# Greasy Groove, Charged Rim: Designing a Binder for Dephospho-CoA Kinase

Some protein surfaces ask for two kinds of chemistry at once. The target here is dephospho-CoA kinase from an Acidobacteriota bacterium, an enzyme that carries out the last step in making coenzyme A. The chosen site has a greasy stretch of leucine, valine, isoleucine and phenylalanine, ringed by arginines, aspartates and glutamates. A binder has to fill the oily part without stranding polar groups there, and meet the rim without setting like charges against each other.

The binder is a small bundle of four helices. Everything below is computed, not measured: both the structures and the verdicts on binding come from a model's predictions.

Target sequence: MLRVALTGGIGTGKSYCLARFAELGVPVVDADLLAREAVAAGSPGLAEVVARFGPDMLLPDGTLDRQALGRVVFADAGARAQLEAIIHPEVYRRIRVWAATVPPGTPVAMADVPLLFETGHQHDFDRVVVCACAPSVQISRVIARDGLSEADARARRDAQWPIEEKAARADYVIRTDTTFADTGAQVRTILERLKVEG

Starting binder sequence: SRFVEAILRAADFLNIILDEEEREELQEKIDAVKENEEDEEAYEEAKEEYDEFSEENAEKVVSFLRKFPIMQYLFPLN

Computed backbone of the complex, before any changes:
């Protein structure tokens, strides 16, 4: 079974592409969801956050105070590294556990990892697929979807790697700034190639 | 609305990087957007004031998120 990462940038049509793979029977997992579960109430990750950063990282209901933790790691680069050392191993452990639940004989399983390159985890997967579009299309899509100002949309795009740098490092690229039908055709072609490689 | 929800999620990073006095100002602008959601003219005025405040802090947010991308996992920017 090939373990494939799907990534992109804000506004590159990644969720559309992911849905096309899922419709074709590809098992999918959301790394954003796994990251939140990694520090959910009762998790080993949350216990380790409390051990390292103190009980002030908890809300009265015992859940993570993400704002308080954010302020600690904003103020202290060492605290940032400690938090990463707690969360990243747990996210990738959960991806491996999920992959083990995929039925035997399944050729491809896909993890949706929006920040794959930014976190340096591209090597944890057998293949990388990048959803890409023109940087100006990223902006217009974010504005249309979220009603953000152009400046805020640019800030969100600029918080991530340039999409063409991700595309240059991918095994496959899906161009999403054409038609929905063309994007769907690219997904089908790439999936057929991945099935042969797995 | 969808747009108000997106503003609230985006404000999570402002709440991290701002000091207490600035966070109070942010909350006033968010409240004005929410309270005027059904009045087009008042909403647009409140939205413009929020956008100006957010834009003044945009470089600091970008710098933080580039140095610490894991925060984008903990606070979904959907």
């Amino acid at each position: 079974m090939l373990r494939v990462a799907l990534t992109g940038g804000i506004g590159t049509g990644k969720s559309y592409c992911l849905a096309r793979f899922a419709e074709l029977g590809v098992p999918v997992v959301d790394a954003d969801l796994l990251a939140r579960e990694a520090v959910a109430a009762g998790s080993p990750g949350l216990a380790e956050v409390v051990a390292r950063f103190g009980p002030d990282m908890l809300l009265p209901d015992g859940t993570l105070d993400r704002q308080a933790l954010g302020r600690v790691v904003f103020a202290d680069a060492g605290a940032r590294a400690q938090l990463e050392a707690i969360i990243h191993p747990e996210v990738y452990r959960r991806i491996r556990v999920w992959a083990a639940t995929v039925p035997p004989g399944t050729p491809v399983a896909m993890a949706d990892v929006p920040l794959l390159f930014e976190t340096g985890h591209q090597h944890d997967f057998d293949r990388v697929v990048v959803c890409a579009c023109a940087p100006s299309v990223q902006i217009s899509r974010v504005i249309a979807r979220d009603g953000l100002s152009e400046a805020d949309a640019r800030a969100r795009r600029d918080a991530q790697w340039p999409i063409e740098e991700k595309a240059a490092r991918a095994d496959y690229v899906i161009r999403t700034d054409t038609t929905f039908a063309d994007t769907g055709a690219q997904v089908r072609t790439i999936l057929e190639r991945l099935k042969v490689e797995g | 609305s969808r747009f108000v929800e997106a503003i609230l999620r985006a404000a999570d990073f402002l709440n991290i990087i701002l000091d207490e006095e600035e966070r109070e100002e942010l909350q006033e602008k968010i409240d004005a957007v929410k309270e005027n959601e059904e009045d087009e003219e008042a909403y647009e005025e409140a939205k413009e004031e929020y956008d100006e405040f957010s834009e003044e802090n945009a470089e600091k947010v970008v710098s933080f998120l580039r140095k610490f991308p894991i925060m984008q996992y903990l606070f979904p920017l959907n």

In the starting model, the binder's first helix lies along the target's Gly70 and Phe74 and reaches Asp146. Its third helix runs past Gly147, Asp152 and Ala155, and its fourth covers Val73, Ile87 and Leu115. Each round below makes one or two swaps in the template, the best design so far, and a swap is kept only if the prediction improves.

## Round 1: Tryptophan in place of Phe3

Tryptophan in place of Phe3 is predicted to have no effect on binding, so the template keeps phenylalanine. Phe3 sits near the start of the binder's first helix, against the target's Asp146 and Gly147. Trp3 touches Gly147 and Ser149 only lightly, while the binder's Ala6, Ala10 and Phe13 pick up contacts nearby. The larger ring probably finds no better seat on this small, polar patch, and the neighbors' gains may cover what it gives up.

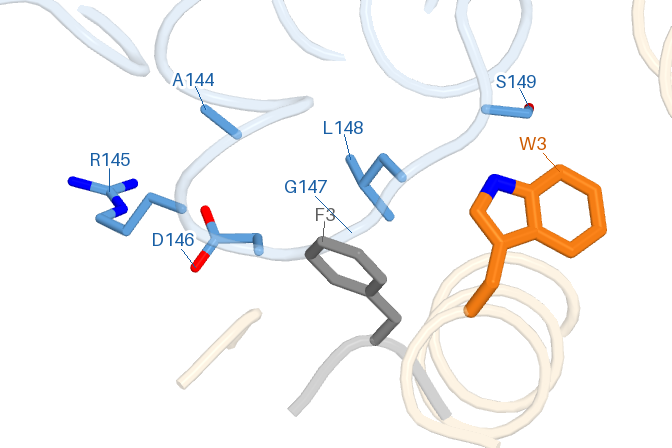
Close-up of tryptophan (orange) in place of Phe3 (gray), with the target's Ala144, Arg145, Asp146, Gly147, Leu148 and Ser149 in blue. Here and below, any dashes link polar atoms that lie close in one sampled model; the text goes by what most predictions agree on, which may be fewer bonds.

## Round 2: Histidine in place of Tyr73

With histidine in place of Tyr73, the binder's engagement with the target likely remains steady, and the template is unchanged. Tyr73 lies on the fourth helix, against the target's Ala35 and Leu115. His73 keeps Leu115, loses Ala35 and gains a hydrogen bond to the target's Asp32. A plausible reading is a trade: a new polar contact for some of tyrosine's greasy surface.

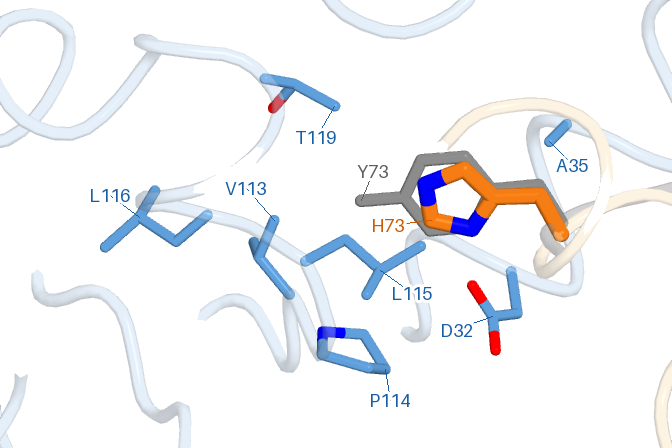
Close-up of histidine in place of Tyr73, with the target's Asp32, Ala35, Val113, Pro114, Leu115, Leu116 and Thr119.

## Round 3: Asparagine in place of Phe68

Against the template, the variant with asparagine in place of Phe68 is predicted to win on affinity, and it becomes the new template. Position 68 is in the loop between the third and fourth helices. Phe68 rests on the target's Arg80; Asn68 still touches Arg80 and also reaches Val73. The binder's Phe64 gains contact with Val73 too, though Ile16 loses Phe74. A small polar side chain probably suits a place beside a charged arginine better than an exposed aromatic ring does.

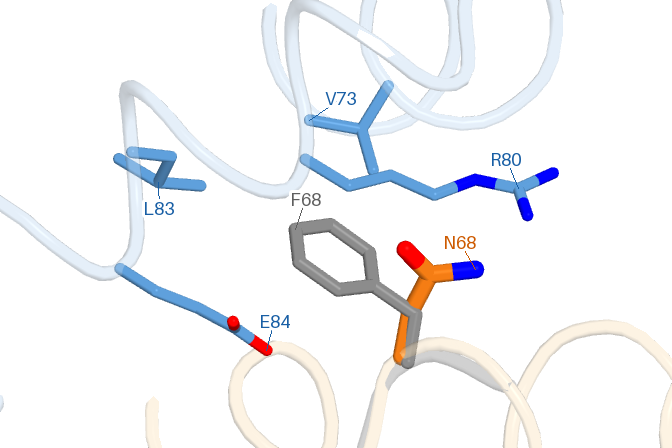
Close-up of asparagine in place of Phe68, with the target's Val73, Arg80, Leu83 and Glu84.

## Round 4: Alanine in place of Pro69

In this binder, alanine in place of Pro69 is not expected to alter binding, and proline stays. Pro69 opens the fourth helix and touches the target's Glu118 and Thr119. Ala69 keeps Glu118 but lets go of Thr119. Elsewhere the first helix exchanges some contacts for others, including a new backbone hydrogen bond from the binder's Ala6 to the target's Arg156. Both side chains are small and uncharged, which may be why the swap costs so little.

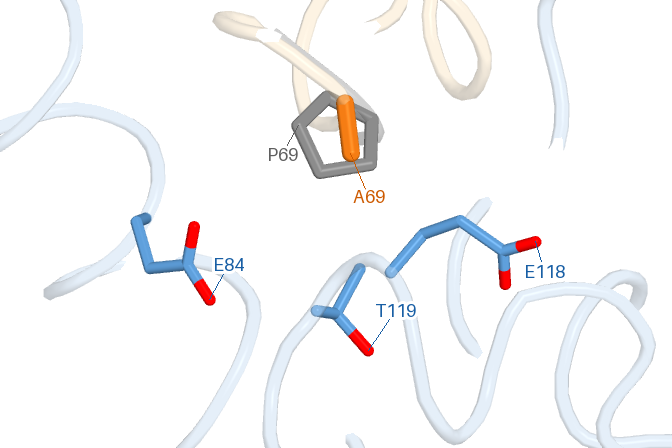
Close-up of alanine in place of Pro69, with the target's Glu84, Glu118 and Thr119.

## Round 5: Threonine in place of Asp51

A note on the binder's third helix: threonine in place of Asp51 is predicted to make it bind the target no differently. The template keeps aspartate. Asp51 packs against the target's Ser149 but also sits near Asp152, a neighbor of the same charge. Thr51 removes that clash of charges, yet it only grazes Ser149 and Asp152. Relief from repulsion and weaker contact may roughly cancel.

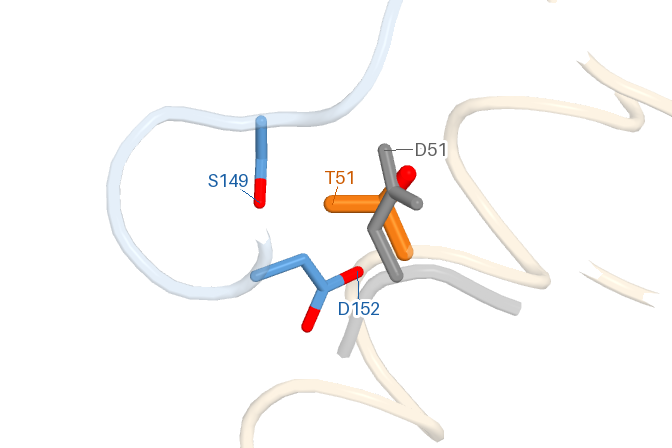
Close-up of threonine in place of Asp51, with the target's Ser149 and Asp152.

## Round 6: Lysine in place of Gln72

Lysine in place of Gln72 is predicted to weaken binding, and glutamine stays. In the template, this fourth-helix side chain does two jobs: it packs against the target's Leu115 and makes a hydrogen bond to the backbone of Ala159. Lys72 keeps the first and loses the second. That missing hydrogen bond is the likeliest cause, since the contact with Leu115 survives.

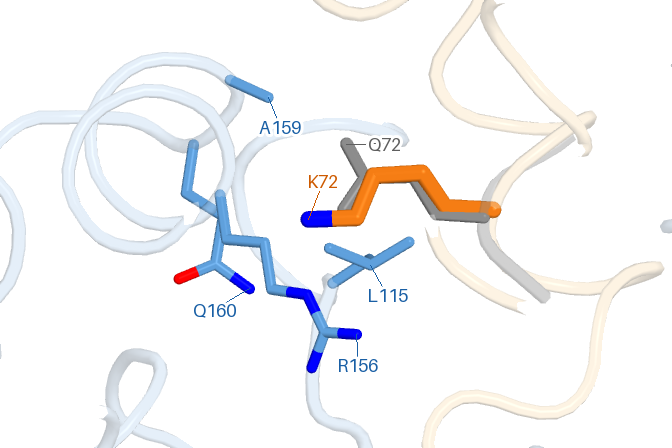
Close-up of lysine in place of Gln72, with the target's Leu115, Arg156, Ala159 and Gln160.

## Round 7: Glutamate in place of Lys47

With glutamate in place of Lys47, the binder's engagement with the target likely fades, so lysine is retained. Lys47, on the third helix, makes a hydrogen bond to the backbone of the target's Gly147. Glu47 holds no steady contact with the target at all. Nearby, the binder's Phe3 and Ala6 both lose Asp146, while Tyr50 gains a hydrogen bond to Asp152. The reversed charge probably gives up lysine's anchor without finding a partner of its own.

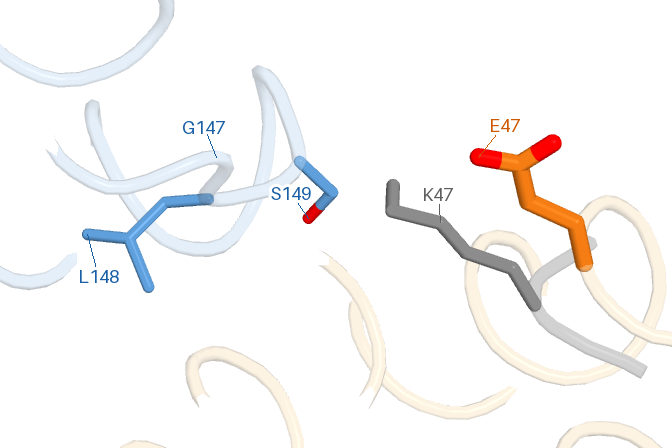
Close-up of glutamate in place of Lys47, with the target's Gly147, Leu148 and Ser149.

## Round 8: Leucine in place of Arg9, aspartate in place of Pro69

Against the template, the variant with leucine in place of Arg9 and aspartate in place of Pro69 is predicted to lose on affinity by a wide margin. Neither swap is kept. On the first helix, Arg9 and Leu9 alike make only glancing contact with the target's Arg156. At the start of the fourth helix, Asp69 keeps Thr119 but loses Glu118 and ends up near Glu84, which carries the same charge. That repulsion is a reasonable suspect, especially as alanine at 69 made no difference, but the paired swaps leave the blame unsettled.

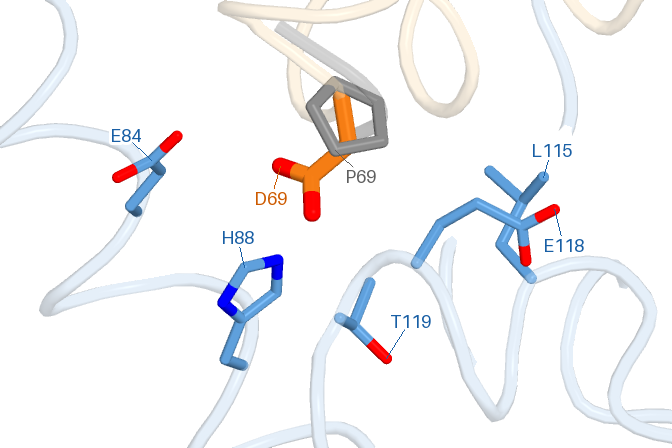
Close-up of aspartate in place of Pro69, with the target's Glu84, His88, Leu115, Glu118 and Thr119.

## Round 9: Leucine in place of Phe64, tryptophan in place of Leu74

In this binder, leucine in place of Phe64 together with tryptophan in place of Leu74 is predicted to reduce binding, and both original residues stay. On the third helix, Phe64 touches the target's Val73 and Phe74; Leu64 keeps only Phe74. On the fourth, Trp74 holds the backbone hydrogen bond to the target's Arg66 and adds contacts with Val39, Leu64, Leu69 and Ile87. Those extra contacts do not explain a poorer result, and the pair cannot be separated.

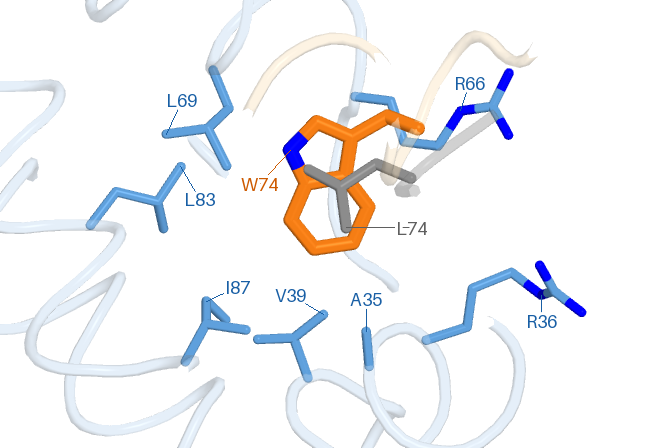
Close-up of tryptophan in place of Leu74, with the target's Ala35, Arg36, Val39, Arg66, Leu69, Leu83 and Ile87.

## Round 10: Tryptophan in place of Phe3, on the newer template

Tried again now that Asn68 is in place, tryptophan in place of Phe3 is predicted to make the binder bind the target no differently. Phenylalanine remains. This time Trp3 keeps phenylalanine's contacts with the target's Asp146 and Gly147 and adds a hydrogen bond to the backbone of Arg145. Even so, the prediction does not move. Position 3 seems to accept either aromatic ring, and the contacts do not show why the added bond brings no gain.

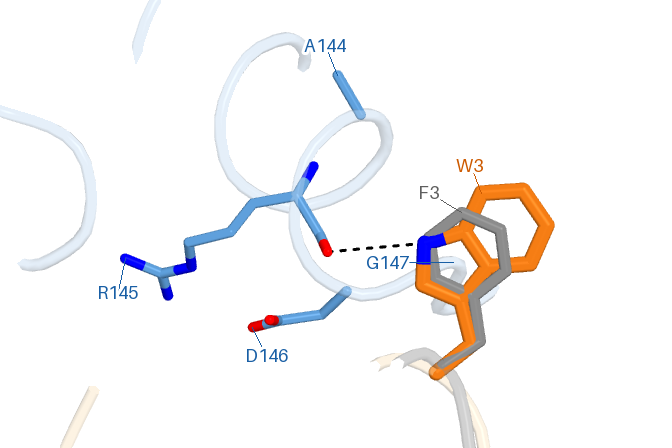
Close-up of tryptophan in place of Phe3 on the newer template, with the target's Ala144, Arg145, Asp146 and Gly147.

## Round 11: Glutamine in place of Met71

Glutamine in place of Met71 is predicted to weaken binding severely, and methionine stays. Met71 sits on the fourth helix, over the target's Gly70 and Val73 in the greasy part of the site. Gln71 still touches Val73 but loses Gly70. The two side chains are similar in size, so polarity is the likely problem: glutamine brings a polar group to an oily surface and gains no hydrogen bond there.

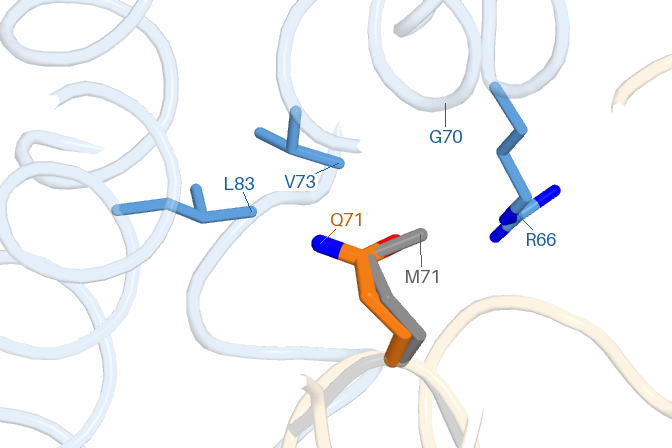
Close-up of glutamine in place of Met71, with the target's Arg66, Gly70, Val73 and Leu83.

## Round 12: Glutamate in place of Asp51, phenylalanine in place of Ser54

With glutamate in place of Asp51 and phenylalanine in place of Ser54, the binder's engagement with the target likely intensifies, and both swaps enter the template. Both positions are on the third helix. Glu51 adds a hydrogen bond to the target's Ser149 but remains near the like-charged Asp152. Ser54 had a hydrogen bond to Asp152; Phe54 gives that up to pack against Asp152 and Ala155. The larger greasy surface may help, though this round alone cannot say which swap matters.

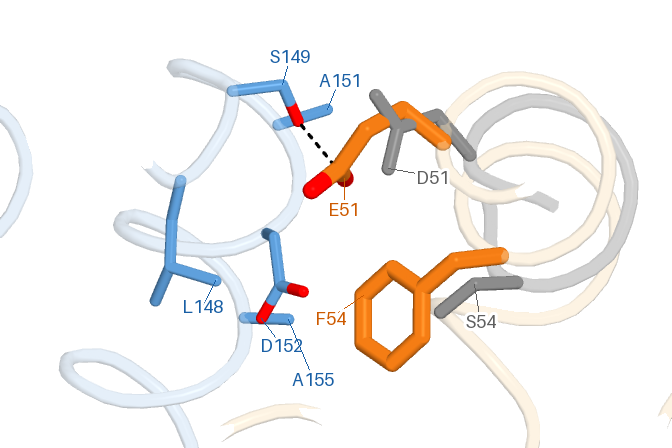
Close-up of glutamate in place of Asp51 and phenylalanine in place of Ser54, with the target's Leu148, Ser149, Ala151, Asp152 and Ala155.

## Round 13: Glutamate in place of Ile16, alanine in place of Val62

Against the template, the variant with glutamate in place of Ile16 and alanine in place of Val62 is predicted to lose heavily on affinity. Both swaps are dropped. Ile16, on the first helix, packs against the target's Gln67, Gly70, Arg71 and Phe74; Glu16 loses Gln67 and keeps the rest. On the third helix, Ala62 still meets Ala155 and Asp158, as Val62 does. A charged group against Phe74 is the likelier culprit, but the two swaps were never tried apart.

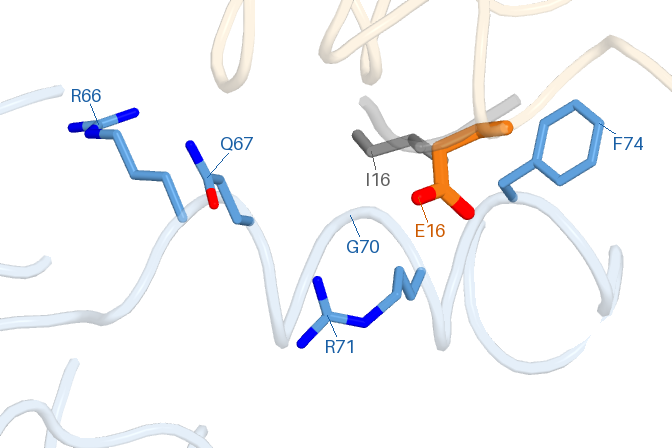
Close-up of glutamate in place of Ile16, with the target's Arg66, Gln67, Gly70, Arg71 and Phe74.

## Round 14: Aspartate in place of Glu51

In this binder, aspartate in place of Glu51 is predicted to boost binding, and it joins the template beside Phe54. This restores the starting residue at position 51. Asp51 loses glutamate's hydrogen bond to the target's Ser149 but still packs there, and it no longer crowds the like-charged Asp152. The binder's Lys47 also regains its hydrogen bond to the backbone of Gly147. Less repulsion is a fair inference. The result also clarifies the earlier pair: Phe54 now stands without Glu51, and the predicted gain remains.

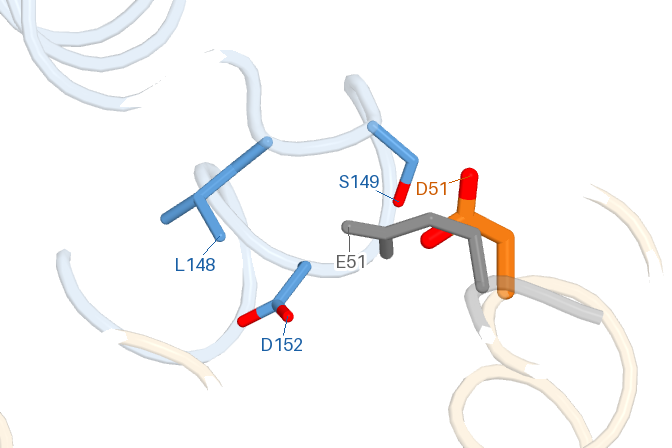
Close-up of aspartate in place of Glu51, with the target's Leu148, Ser149 and Asp152.

## Round 15: Glutamate in place of Leu74

On the fourth helix, glutamate in place of Leu74 is predicted to make the binder bind the target worse, so leucine stays. Leu74 packs against the target's Leu69 and Leu83, and its backbone makes a hydrogen bond to Arg66. Glu74 loses both leucines and only brushes Arg66. A charged side chain is probably a poor match for a spot lined with leucine.

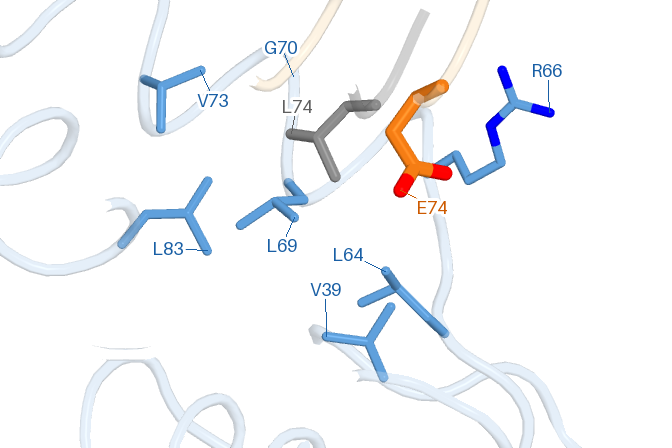
Close-up of glutamate in place of Leu74, with the target's Val39, Leu64, Arg66, Leu69, Gly70, Val73 and Leu83.

## Round 16: Aspartate in place of Glu55

Aspartate in place of Glu55 is predicted to have no effect on binding, and the template keeps glutamate. Glu55 packs against the target's Ala151 from the third helix; the shorter Asp55 scarcely reaches it. The charge is unchanged and the original contact is modest, which may be why so little is at stake.

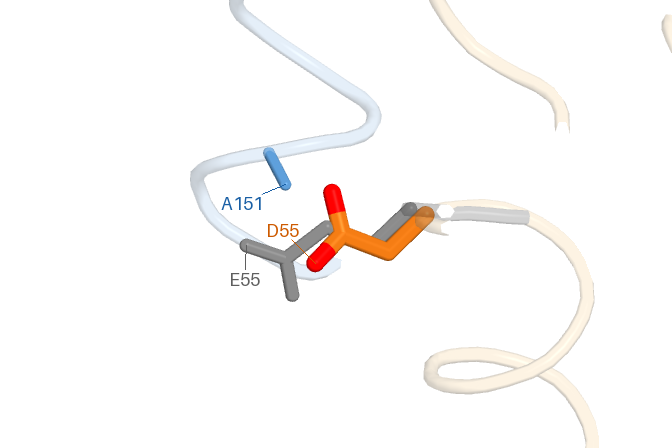
Close-up of aspartate in place of Glu55, with the target's Ala151.

## The best design

The overall best is the template from round 14. It differs from the starting binder at two positions, Asn68 and Phe54, and is predicted to bind far better than the start.

Final binder sequence: SRFVEAILRAADFLNIILDEEEREELQEKIDAVKENEEDEEAYEEAKEEYDEFFEENAEKVVSFLRKNPIMQYLFPLN

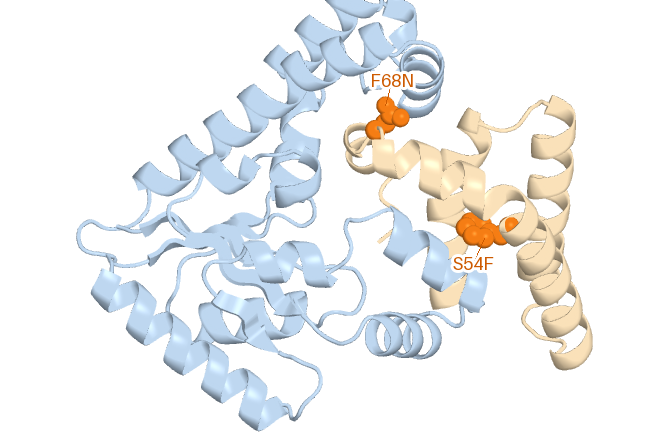
The whole final complex, with the target in pale blue, the binder in pale orange and the side chains that differ from the start as orange spheres.

## What this target wants from a binder

The predictions favor a greasy core on the binder's first and fourth helices. Met71 and Leu74 matter most clearly: a polar or charged replacement costs binding at each. Ile16 likely belongs with them, though its test came paired with another swap. These side chains face the target's Leu69, Gly70, Val73, Phe74 and Leu83, where uncharged, oily groups fit. Bulk is no sure improvement, since tryptophan at 74 was part of a losing pair.

Around that core, a few polar side chains earn their place by bonding to the target's backbone: Lys47 at Gly147 and Gln72 at Ala159. Replacements that lose those bonds fare worse. Beside Arg80, small polar Asn68 is favored over phenylalanine. Near Ala155, an aromatic at 54 is favored over serine, even at the cost of a hydrogen bond.

Charge needs care near the target's own acids. With Phe54 present, aspartate at 51 is favored over the longer glutamate, which sits close to Asp152. An acid at 69, near Glu84, is a risk, though that evidence comes from a paired swap. Other positions are forgiving: 3 takes phenylalanine or tryptophan, 55 glutamate or aspartate, 69 proline or alanine, and 73 tyrosine or histidine, with little predicted change.